# Nanobody mutations against a PadR family regulator

The target was a PadR family DNA-binding transcriptional regulator from Actinomycetes, or possibly one domain of it.

Target sequence: MDTPLREPTYLILTALAAEPLHGYGIIGEVSALSDGRVALRPGTLYGALDRLVDAGLVEVDREEVVDGRLRRYYRLSPSGDATLAAETERMRRNVEAATARLRRRAAARTGAHLAGGLA

Starting nanobody, numbered sequentially along the chain: EVQLVESGGGLVKPGGSLRLSCAASGFTFSDYIMAWFRQAPGKEREFVSAIMSKTWTYYADSVKGRFTISRDNAKNSLYLQMNSLRAEDTAVYYCARFKDDDVYGRDGDAYYWGQGTLVTVSS

Folding the sequences together gives this model.
């Protein structure tokens, strides 16, 4: 009974699937993965990270202090990996179904157009 | 207009506890790292603790294990729970915000400050 992931959450998990990232690294990757459509503000990101850690899908990986600033890296947990994989498969099936129907609609329009022109 | 207003200071015996609060307004509170600093008489202001989120907190070594920073983004409030207080914790405590909302920003770091709240730890 898993609720489908919202796109920003899905993209956060996707970003972390490649490697552990700190907060601004995640913001950058989510923007890159979405071609700029999803631009997370820090508060939105850290709220999502808190919920993902509470749900066991993301873990704190490590922390470092660089130039007096704390960098905290997050990583995808095994449960997060499984959740991302399942959601990806659900989307793949939906994409497959929609693509098939759109292709048939386009072919029907082309066929009707040609038949109308020949008639 | 950025405003930070501290409260909760007072006189407490060594080993006692206090909880400081900071009410924030004039900005999107959840987007910024918030911090506590303190200044003892005749000393420079020193870092105590910072928080971005539940999973992003940082403490000066002198307060680790005794102080807990927290925030409530719905109430635009920052907190500092101070336990096992010592005489050397006596100071004016300041709520602070970074100037910008990034830790790695181009414009560098500057803090907005409250007026402070006095904590006195004395027998």

All structures and outcomes came from computed predictions, and none was measured.

## CDR2 and its neighbouring loops

Step 1 made T55I and Y104E, and with both in place, predicted binding fell sharply. In CDR2, Thr55 had hydrogen-bonded to target Asp50 and Tyr74 through a hydroxyl that isoleucine lacks. In CDR3, Tyr104 had rested against target His22, Tyr24 and Arg71, and glutamate exchanged its ring for a charge. The variant could not be placed reliably, and either change may have been responsible. The starting design remained the current lead.

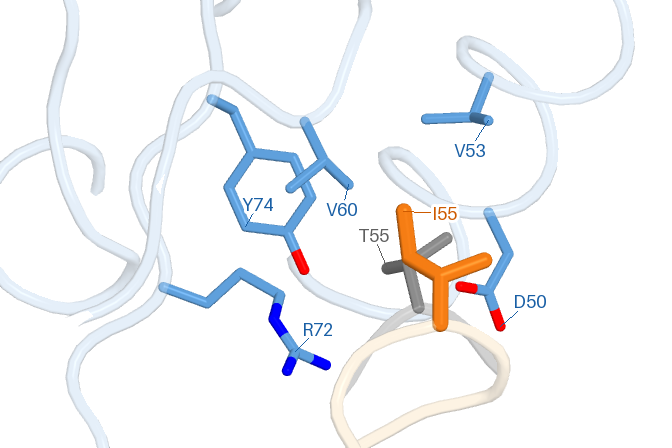
T55I laid onto the earlier pose, with the old side chain gray, the new one orange, and target Asp50, Val53, Arg72 and Tyr74 blue. In every panel, a dashed line is a polar contact in that particular model; the description keeps to bonds found in a majority of the models.

In step 2, modelled binding with D31W and S53I worsened greatly. Asp31 in CDR1 had formed a salt bridge with target Arg41 and a hydrogen bond to the backbone of target Gly43, while Ser53 in CDR2 had hydrogen-bonded to target Asp50. No dependable complex emerged, plausibly because bulky, largely hydrophobic side chains could not replace these polar links.

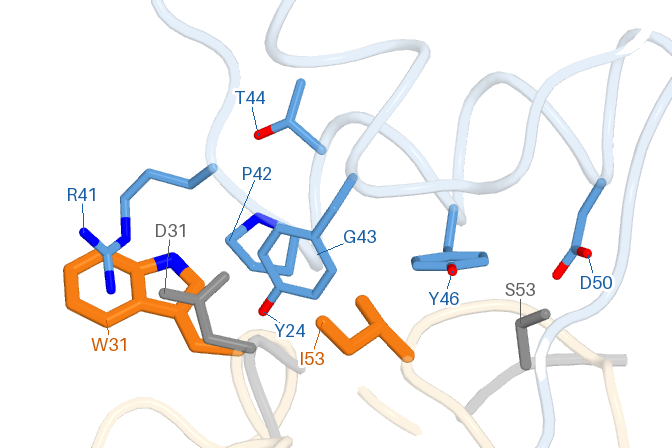
D31W and S53I overlaid on the earlier pose near target Arg41, Gly43, Tyr46 and Asp50.

Step 3 introduced W56F and G105L, which in this binder boosted predicted binding. In CDR2, Phe56 kept tryptophan's packing against target Tyr46 and Arg72 but lost target Leu70. In CDR3, Gly105 had lacked a steady partner, whereas Leu105 met target Val65 and formed a backbone hydrogen bond with target Gly68.

The pose also shifted: binder Asp101 reached target Tyr24 as binder Tyr104 left it, and binder Val103 settled against target Leu70. Better anchoring of CDR3 may explain the gain, though neither mutation was tested alone. Both were carried forward in the current lead.

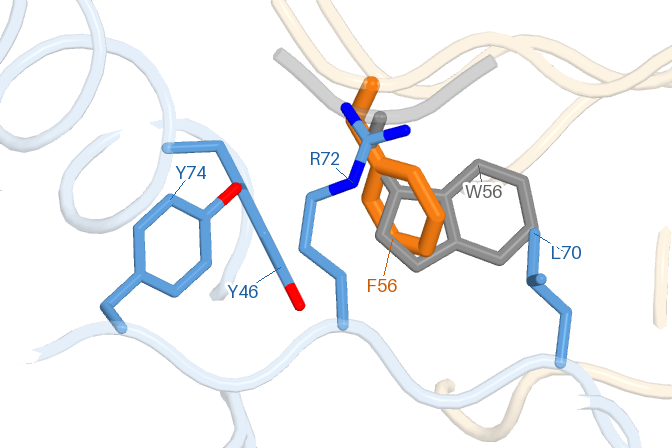
W56F beside target Tyr46, Leu70, Arg72 and Tyr74.

## Around target Asp50 and Arg69

Step 4 tried T55S and Y104G, which on this prediction would make binding much weaker. Binder Thr55 had hydrogen-bonded to target Asp50 and packed against it and target Val53. Serine kept the hydroxyl but gave up the methyl group. Binder Tyr104, which now lay against target Arg69 and hydrogen-bonded to it, lost its entire side chain. Without a trustworthy pose, lost contacts could not be separated from added loop flexibility.

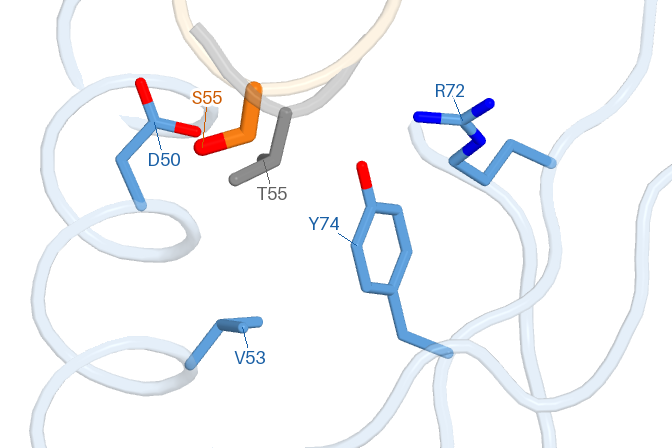
T55S superimposed on the earlier pose with target Asp50, Val53, Arg72 and Tyr74.

Step 5 compared a variant carrying K54H and T55N with the current lead, and the better predicted binder was the lead, by far. Lys54 in CDR2 had formed a salt bridge with target Asp54, which the shorter, mostly neutral histidine would struggle to keep. Asparagine remained polar but lacked the methyl group with which binder Thr55 probably met target Val53. The variant's position on the target was uncertain.

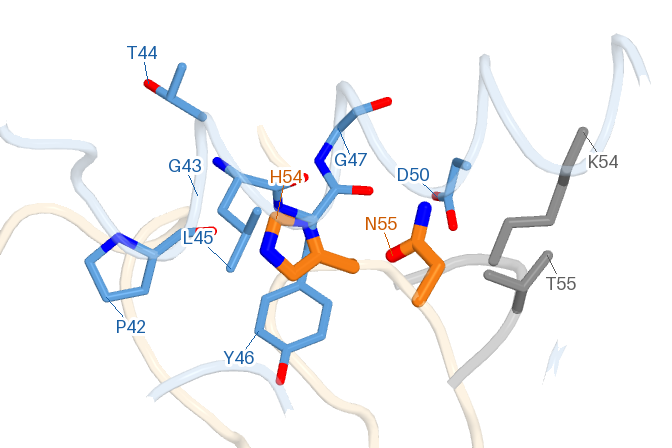
K54H and T55N laid onto the earlier pose near target Gly43, Tyr46, Gly47 and Asp50.

In step 6, adding S30L and Y104E was expected to leave binding about the same. Leu30 in CDR1 sat against target Gly43, which serine had only grazed. Binder Glu104 still packed against target Arg69, with a salt bridge replacing tyrosine's hydrogen bond. Elsewhere, binder Tyr58 gained target Glu63 and binder Val103 lost target Leu70.

The current lead was retained. The tolerance of Glu104 cast suspicion on T55I in step 1, although the pose had since changed and S30L might have offset a cost.

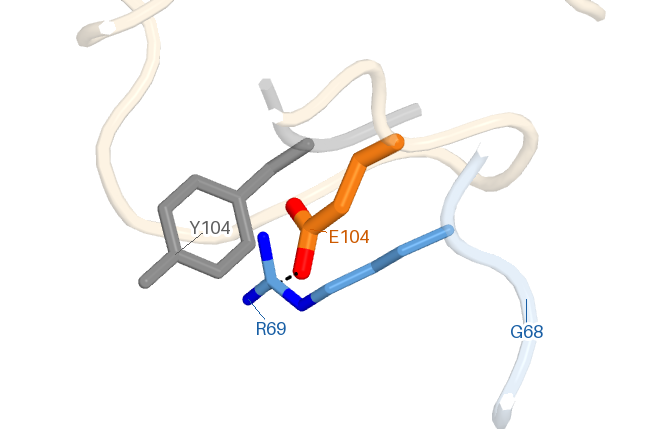
Y104E next to target Gly68 and Arg69.

## The aromatic face and its polar rim

With Y58W and Y104W in place at step 7, computed binding fell steeply. Tyr58 in CDR2 had leaned on target Leu70, and binder Tyr104 had engaged target Arg69. Both positions stayed aromatic, yet no convincing binding mode was found. The larger rings may have fitted poorly at either site. Losing the hydroxyl at position 104 could also have mattered, since glutamate had supplied a substitute polar link.

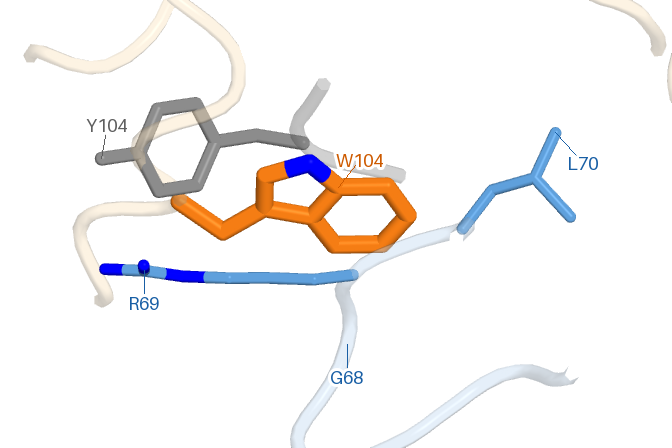
Y104W overlaid on the earlier pose beside target Gly68, Arg69 and Leu70.

In step 8, predicted binding with T55E and F56D worsened severely. Glutamate put a negative charge where binder Thr55 had hydrogen-bonded to target Asp50, inviting repulsion. Aspartate removed the binder ring that had covered target Tyr46 and Arg72, and added another acid nearby. Either could explain why the variant had no reliable placement.

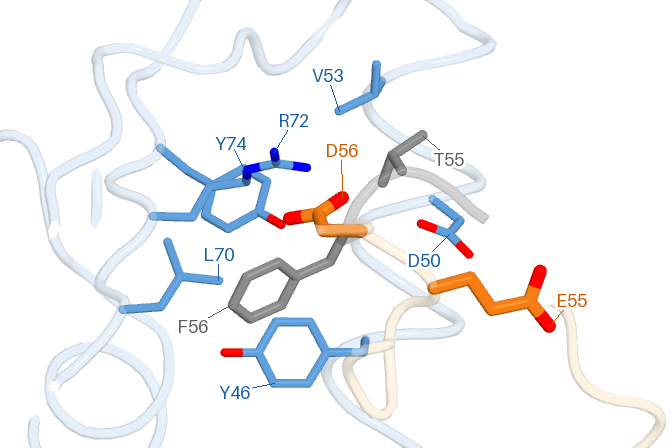
T55E and F56D set on the earlier pose among target Tyr46, Asp50, Val53 and Arg72.

Step 9 made D31S and S53L, which greatly reduced this binder's modelled binding. Serine, though small and polar, could not preserve the salt bridge from binder Asp31 to target Arg41. Leucine could not supply the hydrogen bond from binder Ser53 to target Asp50. The pose was left unresolved, and as in step 2, changing both positions hid their separate contributions.

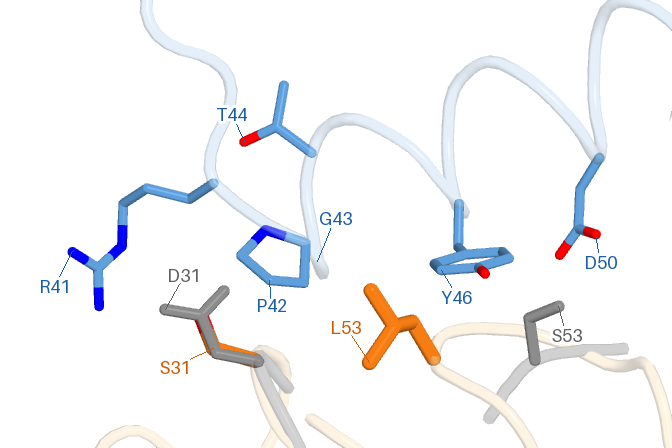
D31S and S53L laid onto the earlier pose with target Arg41, Pro42, Gly43 and Asp50.

## CDR3 and the target strand from Arg69 to Arg72

Step 10 combined T57W and V103I, which on this prediction would make binding stronger. Binder Thr57 had made a backbone hydrogen bond to target Arg72, a residue that Trp57 only brushed. Binder Val103 had packed against target Leu70, whereas the slightly larger Ile103 made glancing contact with target Arg69 and Leu70. Binder Thr55 moved its packing from target Asp50 to target Tyr74. These contacts did not explain the gain, but both mutations entered the current lead.

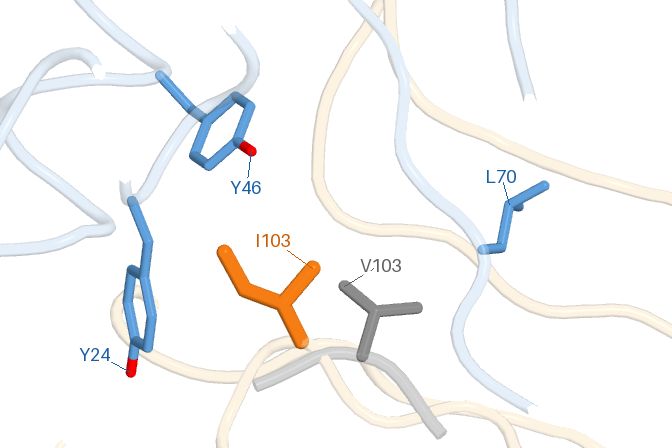
V103I with target Tyr24, Tyr46 and Leu70.

Step 11 set S53I and Y104V against the current lead, and of the two designs, the lead was predicted to bind far better. Binder Ser53 had nestled against target Tyr46 while hydrogen-bonding to target Asp50, and binder Tyr104 had lain along target Arg69. The variant lacked a credible pose. S53I had now appeared in separate large losses, suggesting a poor fit, although valine's short reach may have contributed.

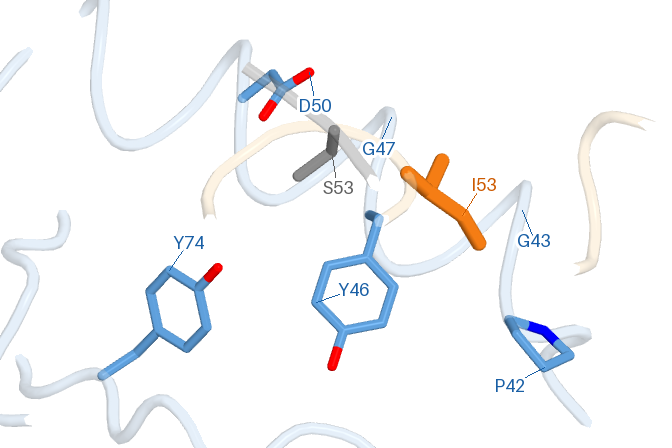
S53I superimposed on the earlier pose near target Tyr46, Gly47, Asp50 and Tyr74.

In step 12, adding F98L and G108N was expected to make binding tighter. Neither CDR3 position had a lasting target contact before or after. However, binder Asp101 gained packing against target Gly23 and a hydrogen bond to target Tyr46. A smaller residue at 98 or a less flexible one at 108 may have adjusted how the loop presented that aspartate. The variant became the current lead.

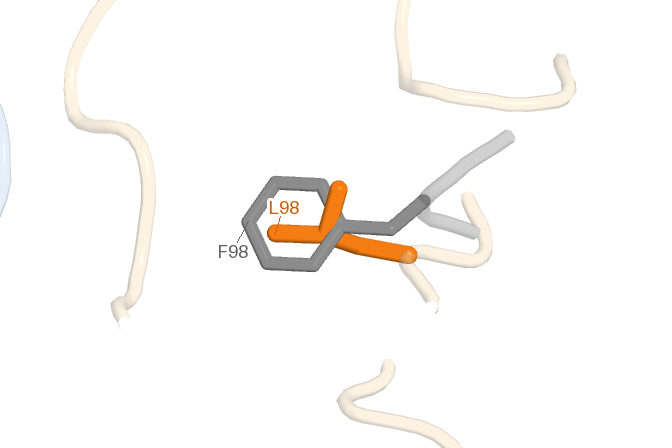
F98L, with no target residue near enough to be drawn.

With S53F and D102T in place at step 13, predicted binding dropped a long way. Asp102 in CDR3 had lain along target Arg69, Leu70 and Arg71, forming salt bridges with the arginines that neutral threonine could not retain. Phenylalanine put a large ring where binder Ser53 had offered a hydroxyl to target Asp50. Both were plausible causes, and the complex could not be modelled with confidence.

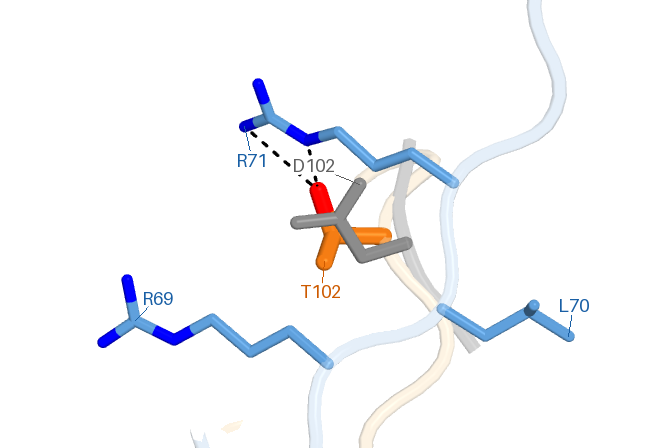
D102T beside target Arg69, Leu70 and Arg71.

## CDR2 along the target helix

In step 14, computed binding with M52V and W57D worsened greatly. Binder Met52 had spanned target Pro42 and Tyr46, but the shorter valine reached only Tyr46. In the current lead, Trp57 made a backbone hydrogen bond to target Arg72, whereas Asp57 scarcely met that residue despite the complementary charge. Binder Thr55 also lost target Val53 and Tyr74 while gaining packing on target Asp50, suggesting that CDR2 had slipped.

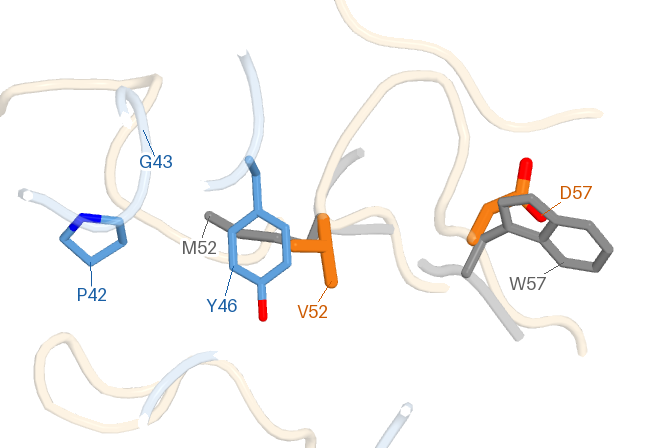
M52V and W57D, shown with target Pro42, Gly43 and Tyr46.

Step 15 introduced M52Y and K54N, which sharply reduced predicted binding in this nanobody. Binder Tyr52 kept target Tyr46 but missed target Pro42, as valine had, so methionine's flexible shape may have mattered more than size. Binder Asn54 lost lysine's salt bridge to target Asp54 and its backbone hydrogen bond to target Asp50. Beyond the mutated sites, binder Asp31 lost its bond to target Gly43, and binder Thr55 traded target Val53 and its bond to target Tyr74 for packing on Asp50.

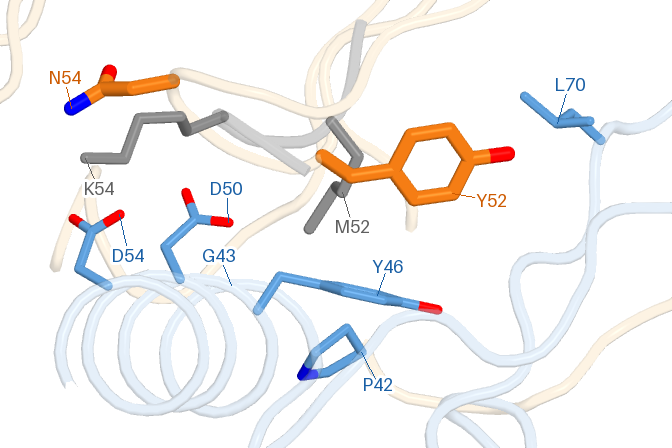
M52Y and K54N near target Pro42, Tyr46, Asp50 and Asp54.

Step 16 paired S53F with I103V, which by this prediction would make binding far weaker. Binder Ile103 had packed against target Leu70 and shared a backbone hydrogen bond with it, and binder Ser53 had engaged target Tyr46 and Asp50. No dependable pose remained. Because earlier leads had accommodated Val103, phenylalanine's bulk and missing hydroxyl were the likelier cause.

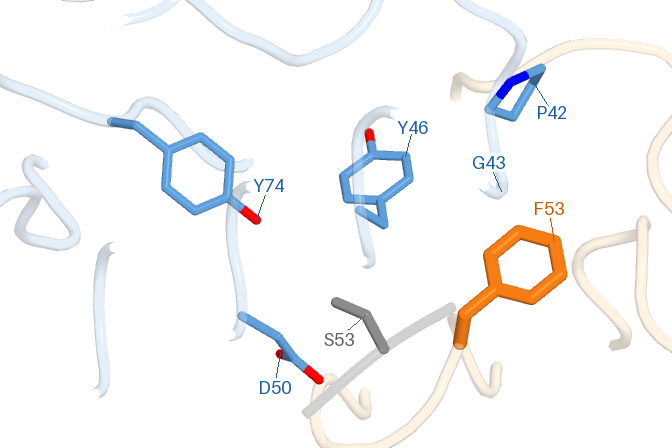
S53F among target Pro42, Gly43, Tyr46, Asp50 and Tyr74.

## The whole interface

The best design came from step 12 and carried W56F, T57W, F98L, V103I, G105L and G108N. It had a confidently modelled interface and was predicted to bind far better than the start.

Final sequence: EVQLVESGGGLVKPGGSLRLSCAASGFTFSDYIMAWFRQAPGKEREFVSAIMSKTFWYYADSVKGRFTISRDNAKNSLYLQMNSLRAEDTAVYYCARLKDDDIYLRDNDAYYWGQGTLVTVSS

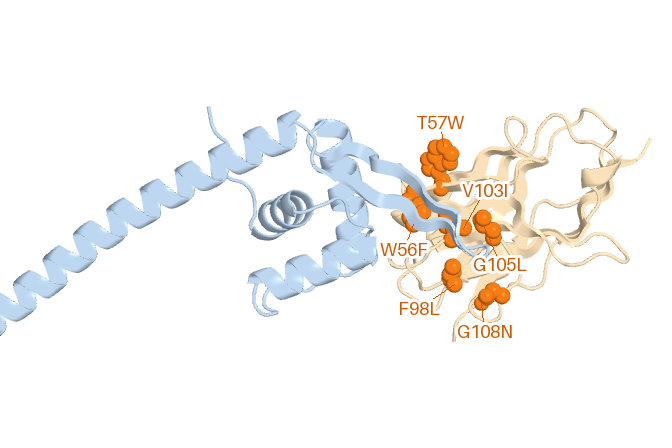
The final complex, with the target pale blue, the binder pale orange and side chains that differ from the start as orange spheres.

The predictions favored a closely fitted CDR2 against the target helix. That meant small hydroxyl side chains at binder positions 53 and 55 for target Asp50, lysine at 54 for target Asp54, and flexible methionine at 52 across target Pro42 and Tyr46. Aromatic binder residues Phe56 and Tyr58 together covered target Tyr46, Leu70 and Arg72, while acidic Asp31 in CDR1 paired with target Arg41.

In CDR3, they favored acids followed by hydrophobic residues. Binder Asp100 paired with target Arg69, binder Asp102 with target Arg69 and Arg71, and binder Asp101 hydrogen-bonded to the target's His22 to Tyr24 stretch and Tyr46. Binder Ile103 and Leu105 added packing and backbone bonds at target Leu70 and Gly68. Binder position 104 accepted tyrosine or, alongside S30L, glutamate as a partner for target Arg69.

Since mutations came in pairs, these individual preferences remained inferences. The predictions argued against bulky hydrophobic residues at binder position 53, replacing binder Met52 or Thr55, enlarging binder Tyr58 and Tyr104 together, and removing the binder's charges at 31, 54 or 102.